# Nanobody recognition of an MmcQ/YjbR family protein

The target was an MmcQ/YjbR family DNA-binding protein from Geodermatophilaceae.

Target sequence: MDVDAAAAAALALPGVTEADHHGRRSFRVGGGKVLATVPADGVLNVLVGEDLAHAVSAQPGVELLWWGQKLSGVRVELALVDAALLDELLQDAWARRAPAALRRPEP

Starting nanobody sequence: QLQLVESGGGLVQAGGSMRLSCAASGSIPWQLMGWHRQAPGKQRELVAAIFRSVVVYDDSVKGRFTISRDNTKNTVYLQMNSLKVEDTAVYYCARINLSPGVDDNYWGQGTQVTVSS

Co-folded model of the target and the binder:
Amino acid sequence: MDVDAAAAAALALPGVTEADHHGRRSFRVGGGKVLATVPADGVLNVLVGEDLAHAVSAQPGVELLWWGQKLSGVRVELALVDAALLDELLQDAWARRAPAALRRPEP
Amino acid sequence: QLQLVESGGGLVQAGGSMRLSCAASGSIPWQLMGWHRQAPGKQRELVAAIFRSVVVYDDSVKGRFTISRDNTKNTVYLQMNSLKVEDTAVYYCARINLSPGVDDNYWGQGTQVTVSS
Repeated sequence: MDVDAAAAAALALPGVTEADHHGRRSFRVGGGKVLATVPADGVLNVLVGEDLAHAVSAQPGVELLWWGQKLSGVRVELALVDAALLDELLQDAWARRAPAALRRPEP
Repeated sequence: QLQLVESGGGLVQAGGSMRLSCAASGSIPWQLMGWHRQAPGKQRELVAAIFRSVVVYDDSVKGRFTISRDNTKNTVYLQMNSLKVEDTAVYYCARINLSPGVDDNYWGQGTQVTVSS
């Protein structure tokens, strides 16, 4: 799939918006926490949990994403990844950020 | 336009169980739905939320409460088990909007849950 299809999948999740992140496309929940970024053409970083990242790291177009020594999620090659797998990855990244967005104080 | 009507509240002894229902006037399969509660003198707080197959719980109710939905009836449920006196509150059903800077949730009228010792 292409980056526009991946963006549409991310934006279909509740409260997800696109914003600039150091000159690159990023997707955020509730205007706050980043769940995914576009580091390069045809590539998506998805900030999933460590257990899911390890479980899918052998799948086509998926590799572990490191920030220093911390496992931050997966790097996805969009031309190779299965669309159903990408949806699962995006839902996990969303679910990990939704509690903070859902707990915002009411006016 | 969207209307939410809660039912199932009442008086229950500590350790007991109760199921709340939230009937929606419109289709909810693609909506972020949830339950909040407000105890006297406290802010309204999230209890549980559901979007498609993904559920979120507040830590205070995790393992005791279960949120679910029946899309054919446009109804959201909250099963409450192992109830405690501190669960006493008005429970509100909501269609939740996570848009930044704007609180435009749709709220029901609320149903009272009272847990006696």

The site on the target combined helical residues, including Trp94, Ala101 and Leu102, with loops around Pro14 and Gly30 and a charged tail carrying Arg103, Arg104 and Glu106. The nanobody faced it with its three complementarity-determining regions (CDRs) and part of its framework. Numbering is sequential along each chain and follows no antibody scheme.

All structures and changes in binding came from computation rather than measurement. Each variant was built on, and compared with, the best design up to that point, called the incumbent.

## 1. F51M and D58Y

Predicted affinity fell sharply with the CDR2 mutations F51M and D58Y. In the starting binder, Phe51 had rested on the target's Pro14, while Asp58 had only grazed the target's Arg103. The variant could not be placed reliably, leaving its contacts unknown. Aromatic rings stack well on proline, so flexible methionine may have been a poor substitute.

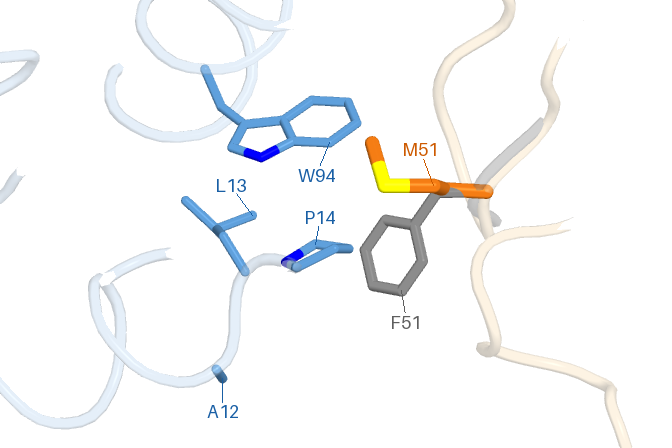
F51M laid onto the earlier design's pose, with the old side chain gray, the new one orange, and target residues Ala12, Leu13, Pro14 and Trp94 blue. Throughout, dashed lines are the polar contacts of just the one model drawn; the description keeps to bonds found in a majority of the models.

## 2. V54I and L98F

The variant carrying V54I and L98F came out behind the starting design in the prediction. Binder Val54 had lain against the target's Trp94, and Leu98 of CDR3 against its Ala101 and Leu102. Both mutations added bulk, so crowding was plausible, but no dependable binding mode emerged to show it.

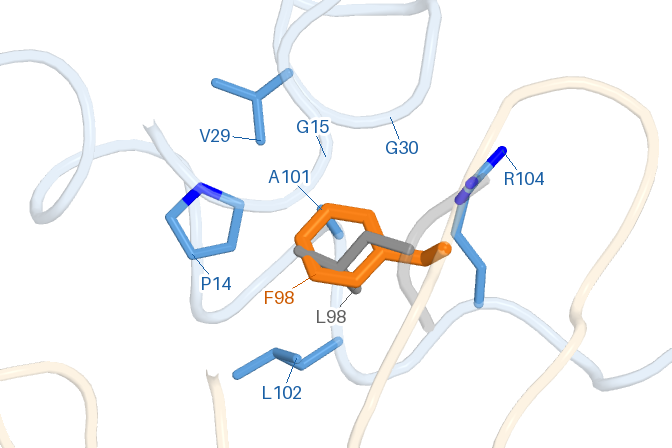
L98F among target residues including Pro14, Ala101 and Leu102.

## 3. V56I and I96F

With V56I and I96F, the modelled interaction got stronger, and this variant became the incumbent. In CDR2, Ile56 kept valine's contacts with the target's Pro99 and Leu102 and also reached Trp94. In CDR3, Phe96 met the target's Leu102 as isoleucine had, while framework Leu46 gained contact with the target's Arg103. Fuller hydrophobic packing probably helped, though neither mutation was tested alone.

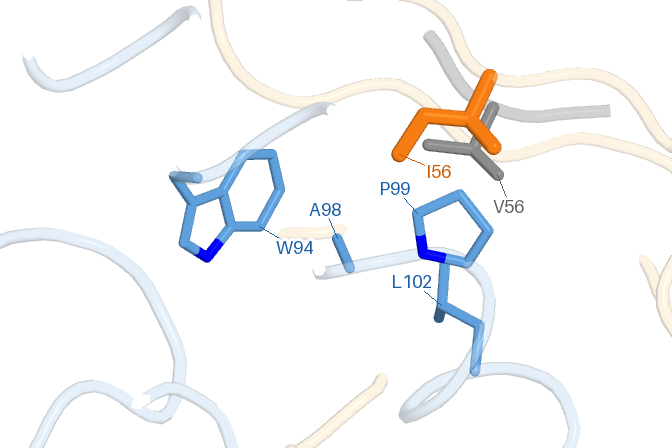
V56I beside the target's Trp94, Ala98, Pro99 and Leu102.

## 4. S53F and D103E

S53F and D103E left predicted affinity essentially unchanged and were not kept. Binder Ser53 had brushed the target's Gln91, and phenylalanine found no lasting partner. Binder Glu103, like aspartate, lay against the target's Pro107 and near its Glu106, so two negative charges remained neighbours. Binder Val54 lost contact with the target's Trp94.

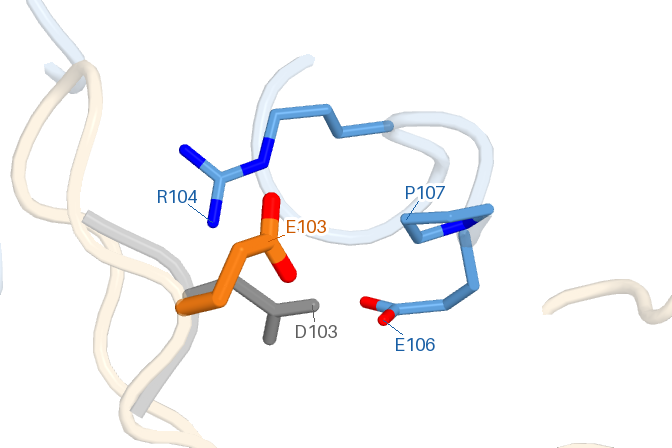
D103E near the target's Arg104, Glu106 and Pro107.

## 5. S99H and P100R

The calculation disfavored the CDR3 pair S99H and P100R. Binder Pro100 had nestled against the target's Thr17, Gly30 and Gly31, whereas arginine held no consistent contact. The nanobody shifted: its His99 met the target's Ala83 and hydrogen-bonded to Asp87, and its Asp103 left the target's Pro107. The new contacts apparently did not repay those given up.

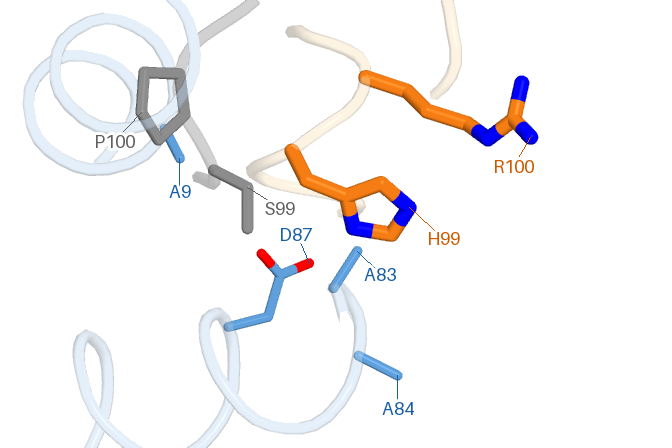
S99H and P100R, with the old binder laid onto the new pose near the target's Ala9, Ala83, Ala84 and Asp87.

## 6. P29I and W30G

Predicted affinity increased with P29I and W30G in CDR1, and both were carried forward. Neither position engaged the target consistently, before or after. Binder Val54 gained contact with the target's Gln91, but the contacts otherwise left the result unexplained. Removing a proline and adding a glycine both free the backbone, so an indirect effect on loop shape was possible.

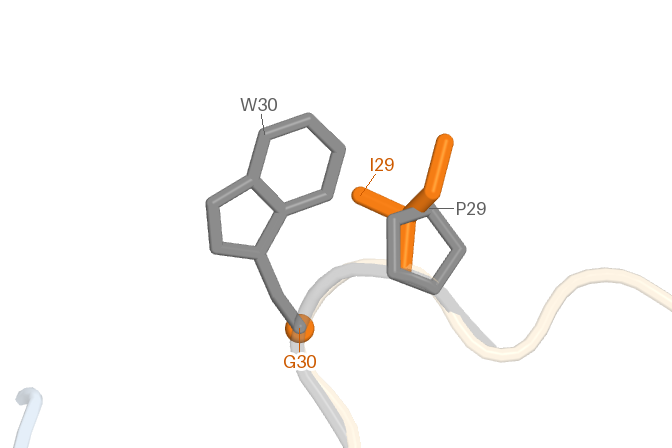
P29I and W30G, with no target residue near enough to be drawn.

## 7. V54I and L98R

Pairing V54I with L98R made the modelled interaction much weaker. In the incumbent, binder Val54 had touched the target's Gln91, and Leu98 had covered its Ala101 and Leu102. The variant yielded no trustworthy arrangement of the complex. Burying arginine's charge on that nonpolar patch would be costly, although V54I, shared with variant 2, could also have contributed.

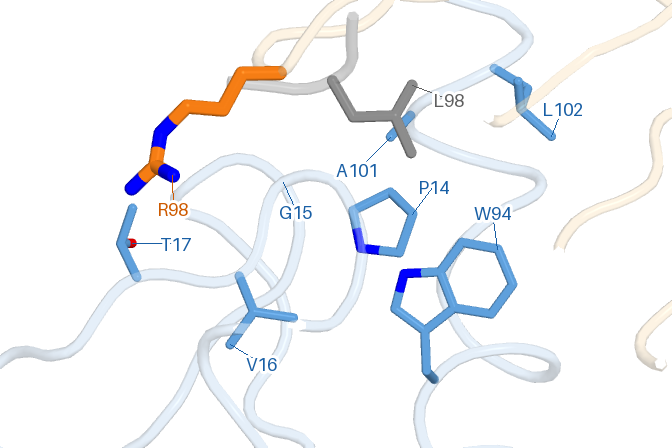
L98R laid onto the earlier design's pose, among target residues including Pro14, Trp94, Ala101 and Leu102.

## 8. A49Y and F51I

A49Y with F51I came out far behind in the prediction. Binder Tyr49 touched the target's Leu102, as alanine had, and framework Leu46 gained the target's Pro99. Binder Phe51 had spanned the target's Leu13, Pro14 and Trp94, but isoleucine no longer reached Leu13. A branched chain may have fitted this surface less well than a flat ring, or tyrosine may have been too large for alanine's place.

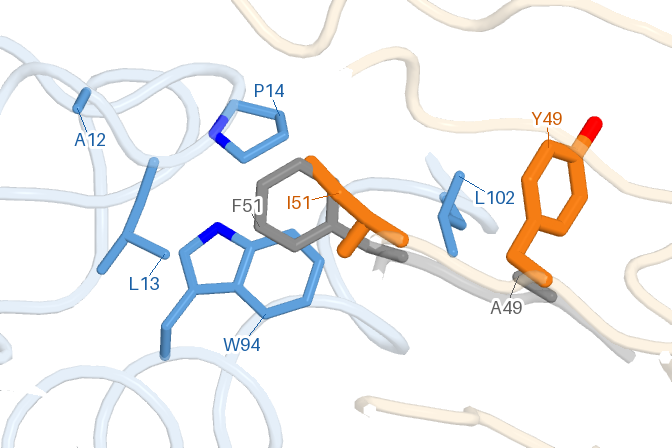
F51I and A49Y with the target's Ala12, Leu13, Pro14, Trp94 and Leu102.

## 9. F96Y and S99T

F96Y and S99T were favored by the calculation and passed into the incumbent. Binder Tyr96 kept a ring against the target's Leu102, while Thr99 only skimmed the target's Gly15 and Arg104. Binder Leu98 gained the target's Pro14, and binder Ala49 lost its contact with Leu102. A subtle resettling of CDR3 may have been responsible, but the gain could not be assigned to either mutation.

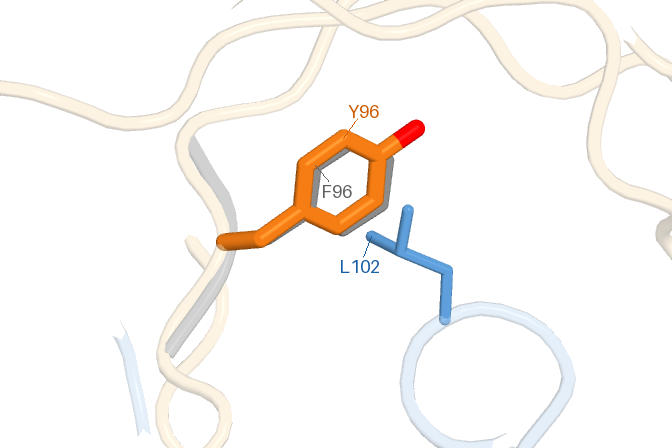
F96Y beside the target's Leu102.

## 10. D58N and Y96L

A large decrease in predicted affinity followed D58N and Y96L. In the incumbent, binder Asp58 formed a salt bridge with the target's Arg103, which neutral asparagine hardly reached. Binder Leu96 made only glancing contact with the target's Leu102, and framework Leu46 came away from Arg103. The lost charge pair and the thinner packing were each a plausible cause.

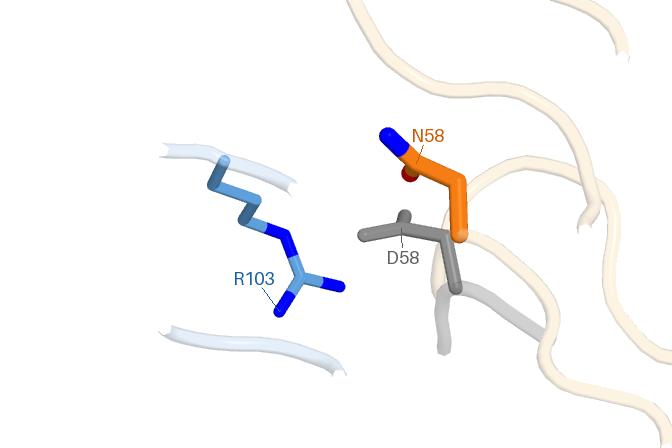
D58N beside the target's Arg103.

## 11. L32F and R52K

With L32F and R52K, the modelled interaction weakened greatly. In CDR1, Phe32 retained leucine's contacts with the target's Pro14 and Trp94 and extended to Leu102. Binder Lys52 gave up arginine's faint contacts with the target's Ala12, Leu13 and Gln91. Meanwhile, binder Ile56 lost Trp94 and binder Leu98 lost Leu102, suggesting that the new ring displaced its neighbours. A new salt bridge from binder Arg44 to the target's Glu106 did not make up the difference.

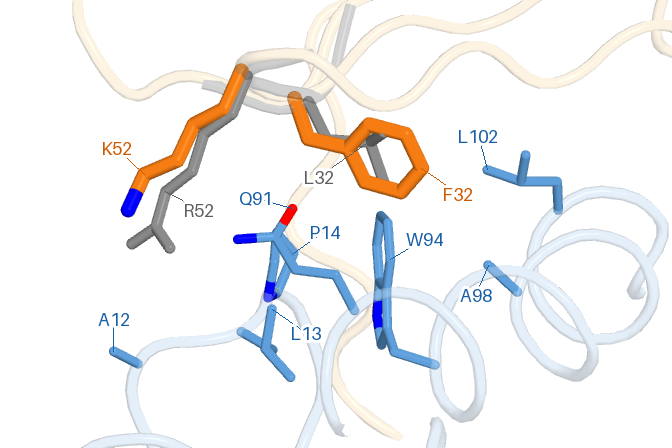
L32F and R52K among target residues including Pro14, Gln91, Trp94 and Leu102.

## 12. F51R and T99I

The calculation strongly disfavored F51R with T99I. Binder Thr99 had been at the margin of the interface, whereas Phe51 had covered the target's Leu13, Pro14 and Trp94. A charge on that hydrophobic surface seemed the likelier problem, but the variant's placement was too uncertain to confirm it.

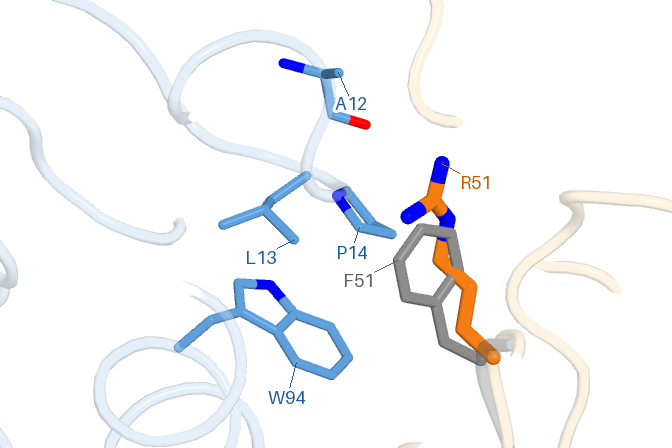
F51R laid onto the earlier design's pose, beside the target's Ala12, Leu13, Pro14 and Trp94.

## 13. I56M and L98W

I56M and L98W lowered predicted affinity steeply. Both new side chains reached further across the target: Met56 added Ala95 and Pro99, and Trp98 added Gly15, Val29 and Ala98. However, binder Pro100 lost the target's Gly31, and binder Asp103 lost its partner Pro107. The bulky indole may have pushed the rest of CDR3 out of position, giving wider contact but a poorer fit.

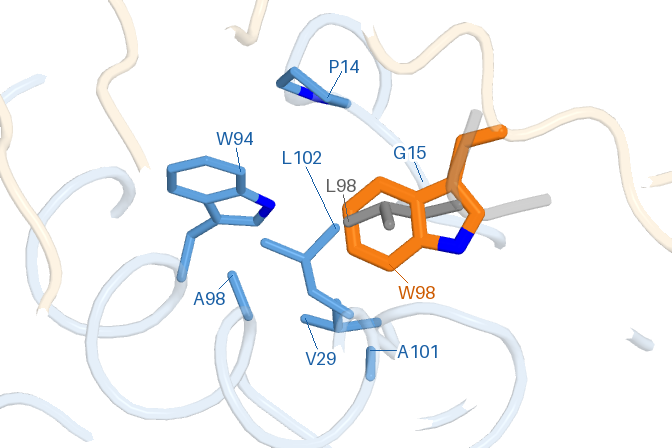
L98W among target residues including Pro14, Gly15, Val29, Ala98 and Leu102.

## 14. S53L and N97Q

The variant with S53L and N97Q came out about level in the prediction, and the incumbent stayed. Binder Leu53, like phenylalanine earlier, found no stable partner. Binder Asn97 had made a backbone hydrogen bond to the target's Arg104, while glutamine merely grazed Gly15, and binder Leu98 lost the target's Pro14. A salt bridge gained between binder Arg44 and the target's Glu106 may have offset these losses.

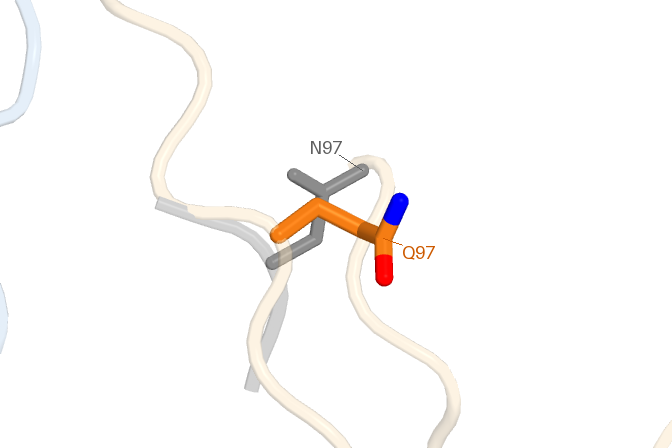
N97Q, with no target residue close enough to appear.

## 15. L98Y and P100W

The modelled interaction became far weaker with L98Y and P100W. Binder Tyr98 kept the target's Pro14 but surrendered Ala101 and Leu102. Binder Trp100 took over those residues and hydrogen-bonded to the backbone of the target's Gly15, while giving up proline's contacts with Thr17 and Gly31. The larger rings seemed to have rearranged CDR3 into a less complementary shape.

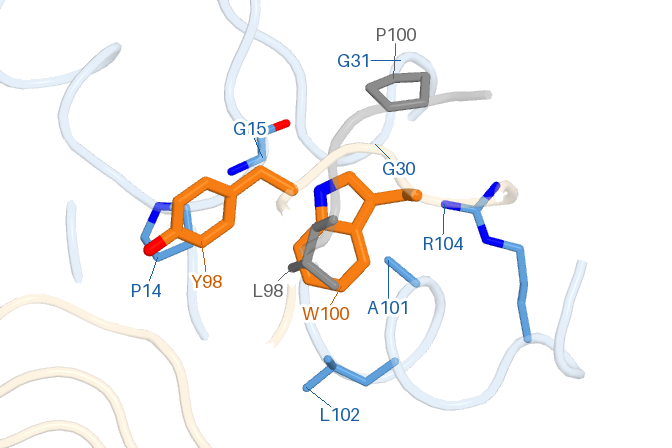
P100W and L98Y among target residues including Pro14, Gly15, Gly30, Ala101 and Leu102.

## 16. F51L and T99G

F51L and T99G put the variant far behind in the prediction. Binder Leu51, like isoleucine before it, held the target's Pro14 and Trp94 but missed Leu13. Binder Gly99 stayed peripheral, yet neighbouring Pro100 came off the target's Gly30 and Gly31, and binder Asp103 moved away from the target's Glu106. The missing ring, a looser CDR3, or both could have outweighed any relief of charge repulsion.

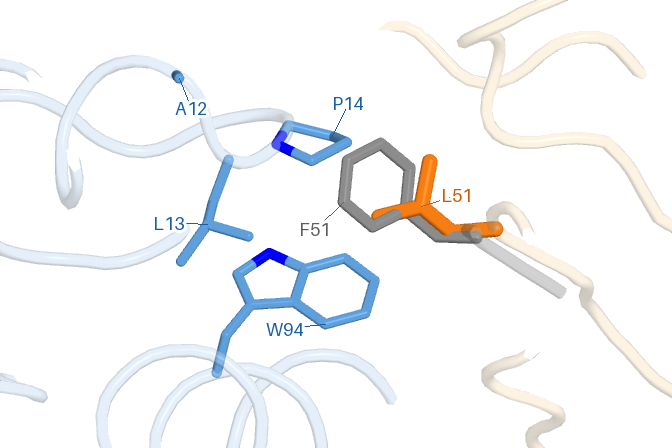
F51L beside the target's Ala12, Leu13, Pro14 and Trp94.

## The resulting design and the target's preferences

Variant 9 was the best overall, differing from the start by P29I, W30G, V56I, I96Y and S99T. It came out far ahead of the starting nanobody in the prediction, with an interface modelled at moderate confidence.

Final sequence: QLQLVESGGGLVQAGGSMRLSCAASGSIIGQLMGWHRQAPGKQRELVAAIFRSVVIYDDSVKGRFTISRDNTKNTVYLQMNSLKVEDTAVYYCARYNLTPGVDDNYWGQGTQVTVSS

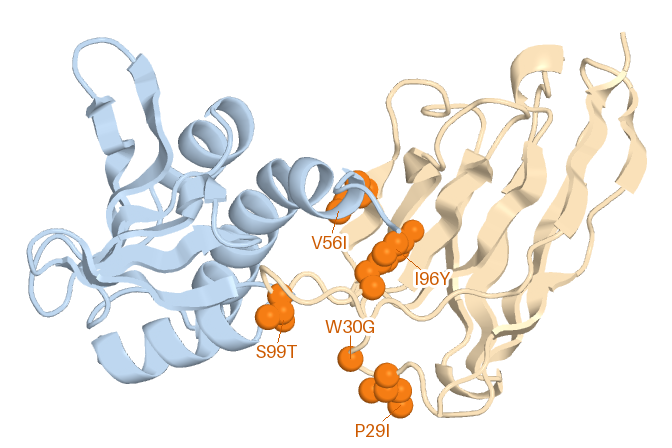
The whole final complex, with the target pale blue, the binder pale orange, and side chains that differ from the start as orange spheres.

The predictions favored a closely fitted hydrophobic surface over the target's Pro14, Trp94 and Leu102. Because mutations came in pairs, preferences at single positions remained inferences. On the binder, aromatic rings suited positions 51 and 96: Phe51 spanned the target's Leu13, Pro14 and Trp94, and Tyr96 lay on its Leu102. Medium-sized aliphatic side chains suited the packing around them, at binder Leu32, Val54, Ile56 and Leu98, supported by framework Leu46.

At the rim, the calculation favored an acidic binder Asp58 opposite the target's Arg103, and a compact Pro100 against the target's Gly30 and Gly31. Binder position 53 tolerated larger side chains, and positions 97 and 103 accepted conservative mutations without predicted gain.

The changes to avoid, by these predictions, were removing the ring at binder position 51 or 96, placing a charge at 51 or 98, neutralizing 58, and adding bulk at 32, 98 or 100. New contacts were a poor guide to predicted affinity when they came at the expense of neighbouring packing.